# Designing a small protein against a tyrosine-rich strand on a DUF4468 domain

Two neighbouring tyrosines stand out at this site, side by side in a strand, with aspartates close by. They belong to a DUF4468 domain-containing protein from Mucilaginibacter, and the binder is a minibinder of 65 residues. Nothing here was measured: the complexes are predicted structures, and binding was judged from how those modelled interfaces scored.

Target sequence: MKKLLVLALIIFVKSAFAQKDTVGLNVPFVNNTVVYEKVFDVPTAPKNLLYSNAGLWFAETHPYVQDTQLQLVDPVLSRVVGRVKSYTVVVTDKVLWDTYYGNITYNFTLQVDCKDNKYRIRIYNIQDVLGNTYTPVDNLMFALISSKSYTLANAAVLKVPDLKQRFQALNTIVNNVIADLTKSMLVDNSF

Starting binder sequence: EPLRVRVFDEDGNELPSRYRQPRGSDEIVVDVTDPDGNTYTDSFPARPDADDPNVYEYRARLRRR

The two are predicted to dock like this:
């Protein structure tokens, strides 16, 4: 009797576990929108230094950043806004001893708001880029949450494993861009 | 520092692809998907981009009407 109850409990937990794995990718999805936001404290950095460093970041080349396009600089608000296209390379298949690779690419808005001794990074308006097809990631997240495939405008089909891989790559890309930007925000330009 | 391969059609539009470098080869093998959904396999010598030594560009020769 007790062994049957334990077995039934284990089966129930496995089913719940499988369903959580579909959604448990730690992608921030709030109010039907994928948005990343983080505030950083920089105790000795004045607002104008942080603002200048944020603007400079868009003018420089960065690893895995394919393109940057500055859209707004607001010196009154100490705000910098631009578009970023960034990629990562993933394993798409392994056949015998061959490993296949592919690109996962995202286009997104990067906004930096600066104050004395702190700044905020926001990443939003995120699009999956496949060739010339741009797809809002919110639509892909709705499909993933529903455990459904998504058909892109170019007729390519993203199955649930493909959607999972793409959102894992999104987290990697965003974290790498944020890490690279935070290094630029700390640059000491003294002579 | 994974190798990145970008695939373009004759008009400069980027195409979906996957790729590999076989063991002991200095060639890259690429699977290209054209706009009609057909796939092609080709190979080319690994020649790094001077501006980004880990990026290789491939121009696909697609059939056109």

The tyrosines are the target's Y100 and Y101. Around them lie D93, D98, G102 and N103, with Q66, Y87 and V89 on other strands and L130 and G131 in a loop. In the starting model, the binder met this surface mainly with two strands. On the first, R4 hydrogen-bonded to Q66 and N103 and lay against Y87 and V89, while the backbone of V5 hydrogen-bonded to N103. On the second, R18 formed a salt bridge with D93, Y19 paired backbone to backbone with Y101, and R20 formed a salt bridge with D98. In the loops, P2 rested on V89, P16 on L130, and N13 hydrogen-bonded to N132.

Design 1. The edits were D to A at position 11 and R to K at position 20. D11, in a loop, had no steady contact with the target. R20, on the second strand, lay against D98 and Y100, with a salt bridge to the first and a hydrogen bond to the second. The pair is expected to be a stronger binder than the start, and both edits were carried forward. K20 kept every contact R20 had made, as suits a side chain that is still positively charged, and A11 still touched nothing. The contacts therefore don't explain the gain.

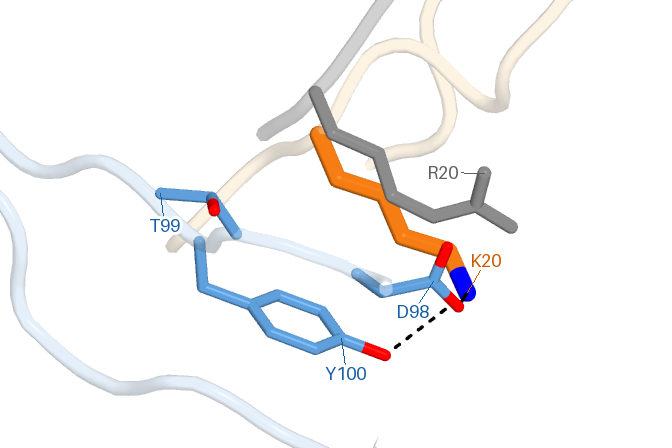
R to K at position 20, with target residues D98, T99 and Y100; the old side chain is gray, the new one orange and the target blue. Dashes in these pictures mark polar contacts in a single prediction; the discussion ignores those that don't recur across predictions.

Design 2. Here R became S at position 4 and P became A at position 16. R4 hydrogen-bonded to the target's Q66 and N103 and covered Y87 and V89; P16, in a loop, rested on L130 and G131. Computed binding went down sharply, and the working design stayed as it was. S4 kept Y87 and a hydrogen bond to N103 but lost Q66 and V89, A16 kept only L130, and nearby R6 picked up Q66. Both new side chains are smaller, which probably left target surface uncovered, though the two losses can't be separated.

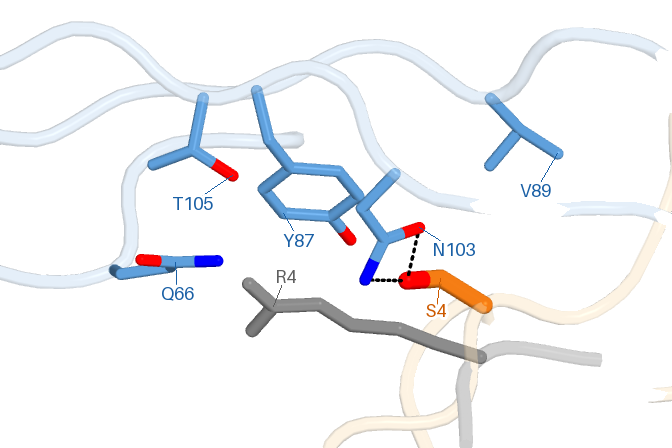
R to S at position 4, with target residues Q66, Y87, V89, N103 and T105.

Design 3. This one combined P to W at position 2 with E to L at position 14. Both sit in loops: P2 lay against the target's V89 and Y101, and E14 against G131. The double edit scored far below the working design, which was kept. The model gave no dependable placement for the altered binder, so new contacts can't be described. Tryptophan is much larger than proline and may not have fitted there, but the change at position 14 could equally be to blame.

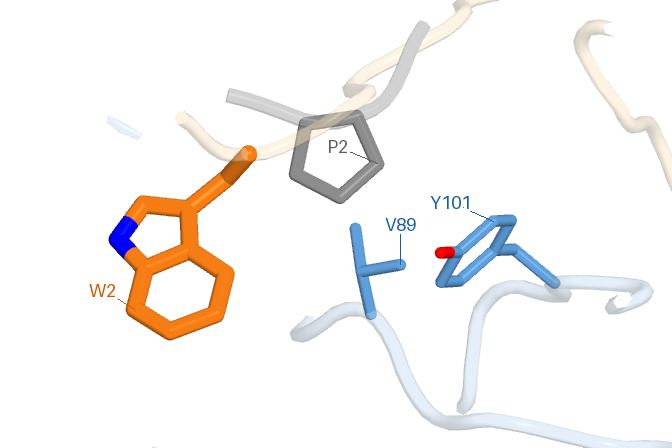
P to W at position 2, with target residues V89 and Y101.

Design 4. The edits were Q to K at position 21 and A to R at position 50, both in loops and neither in steady contact with the target. Predicted binding was essentially unchanged, so the working design stood. K21 and R50 also touched nothing, which fits the flat result: added positive charge that doesn't reach the target has little to act on.

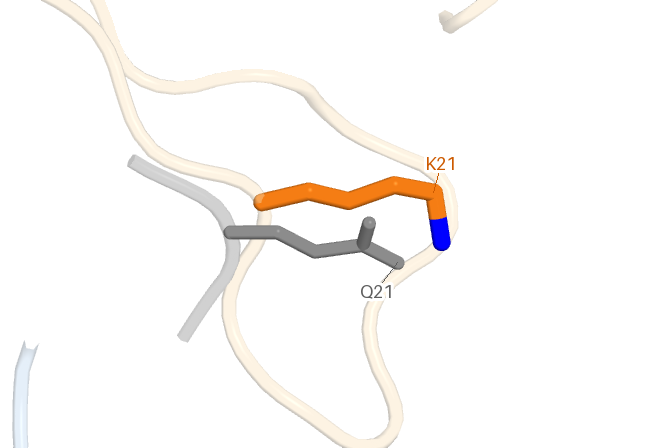
Q to K at position 21, where no target residue is close enough to be drawn.

Design 5. E became Q at position 14, and Y became V at position 19. E14 lay against G131. Y19, in the second strand, paired backbone to backbone with the target's Y101 and also packed on it. The design is expected to be a much weaker binder, and it was set aside. The modelled interface was no longer trustworthy. Valine lacks tyrosine's broad aromatic ring, a likely loss against Y101, although the edit at position 14 came along with it.

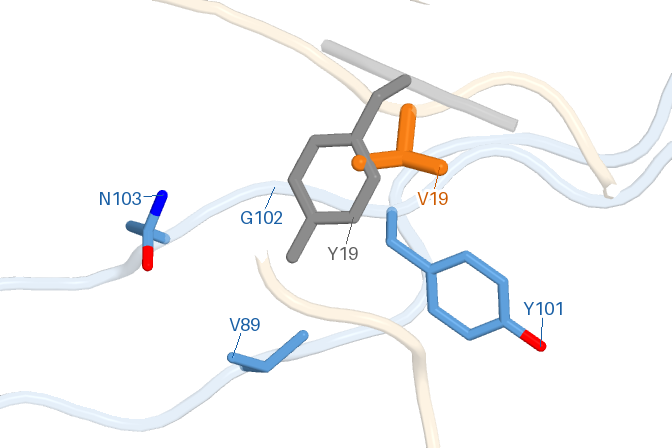
Y to V at position 19, laid onto the earlier design's pose, with target residues V89, Y101, G102 and N103.

Design 6. The edits were L to F at position 15 and R to A at position 18. L15, in a loop, only grazed G131, whereas R18, on the second strand, held a salt bridge with the target's D93 and lay against Y100. Together they are predicted to impair binding severely, and the working design was retained. No reliable pose emerged from which to read new contacts. Alanine has no charge to offer D93, which probably mattered, but a share for F15 can't be excluded.

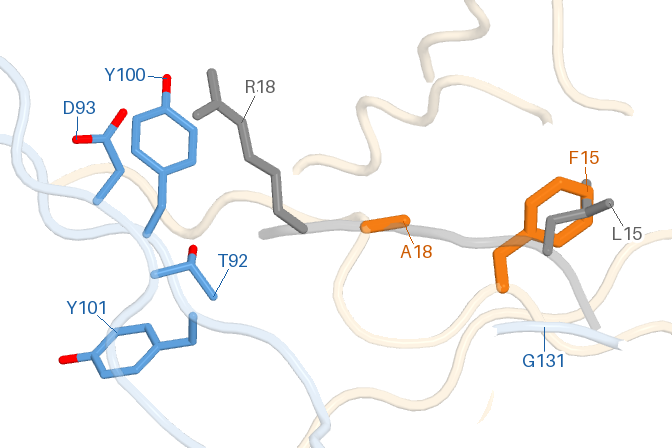
R to A at position 18 and L to F at position 15, laid onto the earlier design's pose, with target residues T92, D93, Y100, Y101 and G131.

Design 7. Three edits came together: R to I at position 4, E to Q at position 14 and R to E at position 18. R4 hydrogen-bonded to Q66 and N103 and covered Y87 and V89, E14 lay against G131, and R18 paired with D93 while resting on Y100. Computed binding fell a long way, and none of the edits was kept. The binder could not be placed with confidence. A glutamate at position 18 would set negative charge near the negative D93, a plausible cause, though not one this trio can isolate.

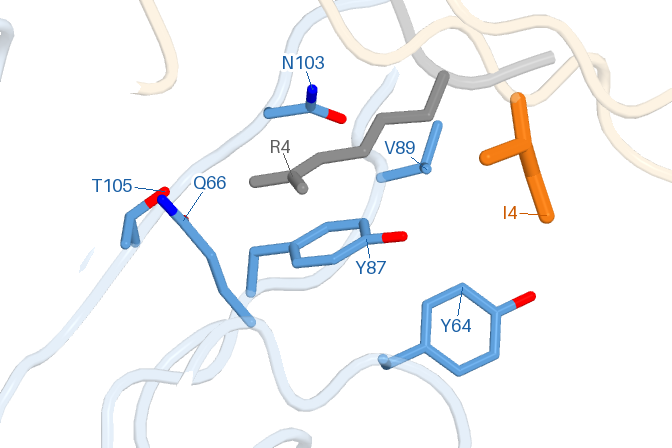
R to I at position 4, with target residues Y64, Q66, Y87, V89, N103 and T105.

Design 8. R became W at position 18, K became N at position 20, and D became I at position 31. R18 held D93 and lay on Y100; K20 held D98 and both packed on and hydrogen-bonded to Y100; D31, on the third strand, brushed Y100 lightly. The triple edit scored far below the working design, which remained in place. Its predicted contacts were too uncertain to interpret. W18 and N20 both give up positive charge beside aspartates, which may account for much of the drop.

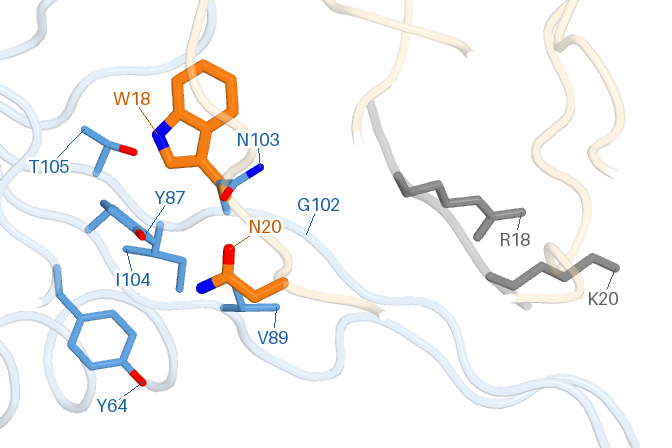
R to W at position 18 and K to N at position 20, laid onto the earlier design's pose, with target residues Y64, Y87, V89, G102, N103, I104 and T105.

Design 9. The changes were L to E at position 3, E to K at position 14 and R to D at position 18. L3, in a loop, just reached V89; E14 lay against G131; R18 made its salt bridge with D93 and packed on Y100. This is expected to be a far weaker binder, and the working design was unchanged. Again the model offered no pose worth reading. Aspartate at position 18 would face D93 with like charge, a probable contributor among three simultaneous changes.

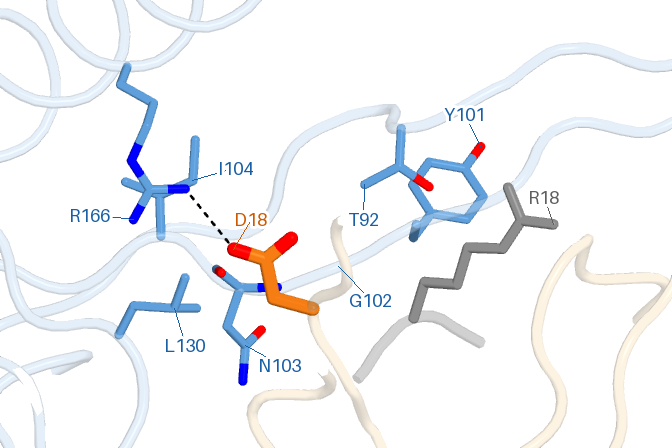
R to D at position 18, with target residues T92, Y101, G102, N103, I104, L130 and R166.

Design 10. R became Q at position 6 and N became K at position 13. R6, on the first strand, touched the target's Q66 and N103 only lightly, and N13, in a loop, hydrogen-bonded to N132. The pair is predicted to impair binding, by a clear but not drastic margin, and was not adopted. Q6 kept just a light touch on Q66, and K13 had no steady contact. The lost hydrogen bond to N132 may explain part of the decline, with the shorter side chain at position 6 perhaps adding to it.

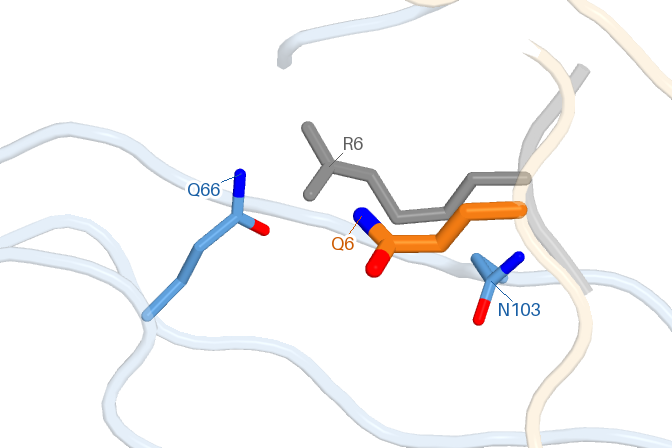
R to Q at position 6, with target residues Q66 and N103.

Design 11. The edits were P to I at position 2, S to A at position 17 and E to R at position 27. P2 lay against V89 and Y101, S17 at the start of the second strand skimmed G102, and E27 on the third strand had no steady contact. Computed binding came out level with the working design, and the edits were not carried forward. I2 still covered V89 but not Y101, A17 lightly touched Y101 and G102, and R27 stayed clear of the target. Isoleucine is also nonpolar, which may be why it could stand in for proline beside V89.

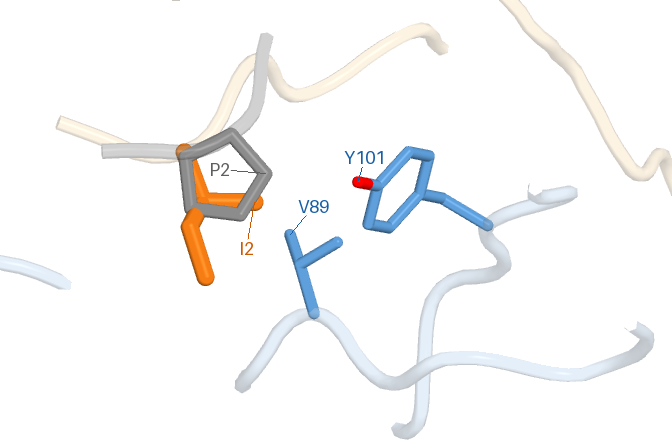
P to I at position 2, with target residues V89 and Y101.

Design 12. P became A at position 2, E became N at position 14, and Y became I at position 19. P2 rested on V89 and Y101, E14 on G131, and Y19 paired with the backbone of Y101 while packing on it. Predicted binding dropped steeply, leaving the working design in place. No contact in the new model could be relied on. Isoleucine, like the valine tried earlier, has no aromatic ring to lay against Y101, a likely but unisolated cause.

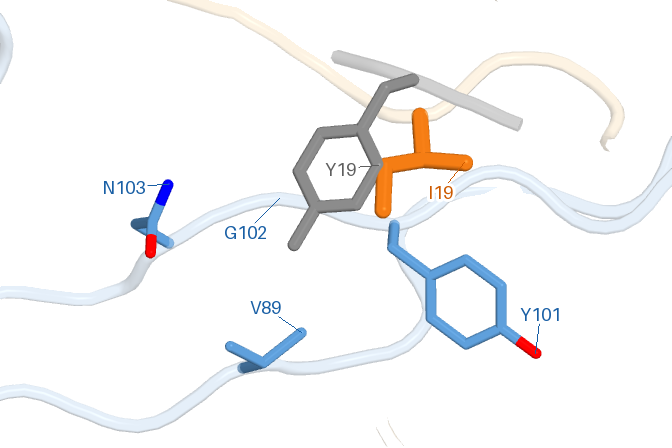
Y to I at position 19, laid onto the earlier design's pose, with target residues V89, Y101, G102 and N103.

Design 13. This design carried L to V at position 3, V to H at position 5 and E to H at position 14. L3 grazed V89, the backbone of V5 hydrogen-bonded to N103, and E14 lay against G131. It scored far below the working design and was dropped. The pose was too unsure to show what happened at the interface. Histidine is larger and more polar than valine, so it may have disturbed the first strand, but nothing here separates the three edits.

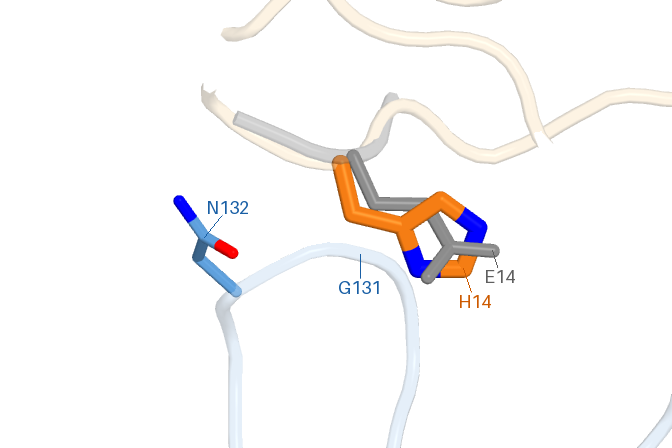
E to H at position 14, with target residues G131 and N132.

Design 14. The edits were Q to K at position 21, D to P at position 51 and V to S at position 55. The first two positions are in loops and the third is on the fifth strand; none had steady contact with the target. The trio is expected to be a stronger binder, and all three edits joined the working design. The new side chains also touched nothing, but contacts shifted elsewhere: R4 gained Y64 and lost its hydrogen bond to Q66, R6 now packed on Q66 and Y87, and P2 let go of V89 and Y101. Why distant edits should help is not clear from these contacts.

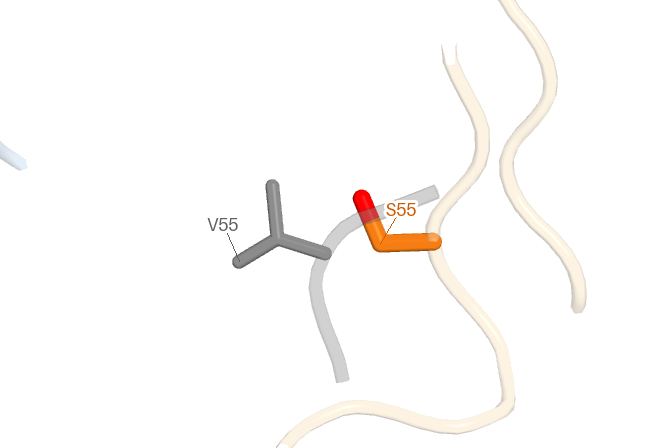
V to S at position 55, where no target residue is close enough to be drawn.

Design 15. L became V at position 3, Y became F at position 19, and K became E at position 20. L3 brushed V89. Y19 paired with the backbone of Y101, packed on Y101, G102 and N103, and hydrogen-bonded to N103. K20 held D98 and both packed on and hydrogen-bonded to Y100. The combination is predicted to impair binding badly, and the working design was left alone. Its interface could not be modelled with confidence. E20 would bring negative charge up to D98, a likely source of trouble, though F19 also lacks tyrosine's hydroxyl.

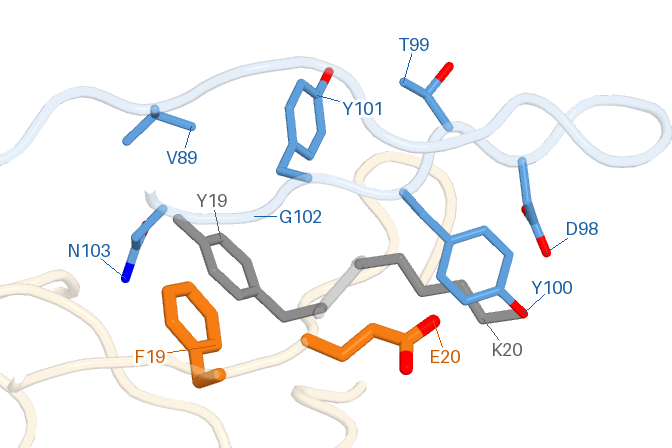
Y to F at position 19 and K to E at position 20, laid onto the earlier design's pose, with target residues V89, D98, T99, Y100, Y101, G102 and N103.

The best design overall was therefore design 14, which carried A11, K20, K21, P51 and S55. It is expected to be a far stronger binder than the start. In its model, R18 and K20 held D93 and D98, Y19 lay along Y101, G102 and N103, R4 covered Y64 and V89, R6 covered Q66 and Y87, P16 rested on L130 and G131, and R23 packed on W97.

Final binder sequence: EPLRVRVFDEAGNELPSRYKKPRGSDEIVVDVTDPDGNTYTDSFPARPDAPDPNSYEYRARLRRR

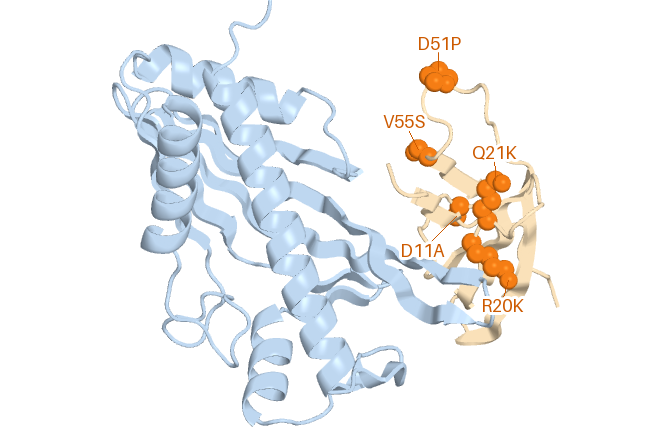
The whole final complex, with the target pale blue, the binder pale orange and the side chains that differ from the start shown as orange spheres.

What this target wants, as far as the predictions show, is a binder strand that sets positive charge on either side of a tyrosine. Position 18 favored arginine beside D93: alanine, tryptophan, glutamate and aspartate all appeared in designs that fell sharply, though always with other edits. Position 20 accepted arginine or lysine beside D98, while asparagine and glutamate appeared only in failing combinations. Between them, position 19 favored tyrosine against Y101; valine, isoleucine and phenylalanine all coincided with large losses, again never alone.

On the first strand, the predictions favor long, positively charged side chains at positions 4 and 6, which reach Q66, Y87 and their neighbours, and valine at position 5, whose backbone bonds to N103. In the loops, proline at position 16 suits L130 and G131, and position 2 tolerated isoleucine as well as proline. Replacing E14 always accompanied a steep drop, but never by itself, so keeping it is caution rather than a proven need. The clearest thing to avoid is negative charge facing D93 or D98. Finally, positions away from the interface deserve attention too: edits there coincided with predicted gains that the contacts alone do not explain.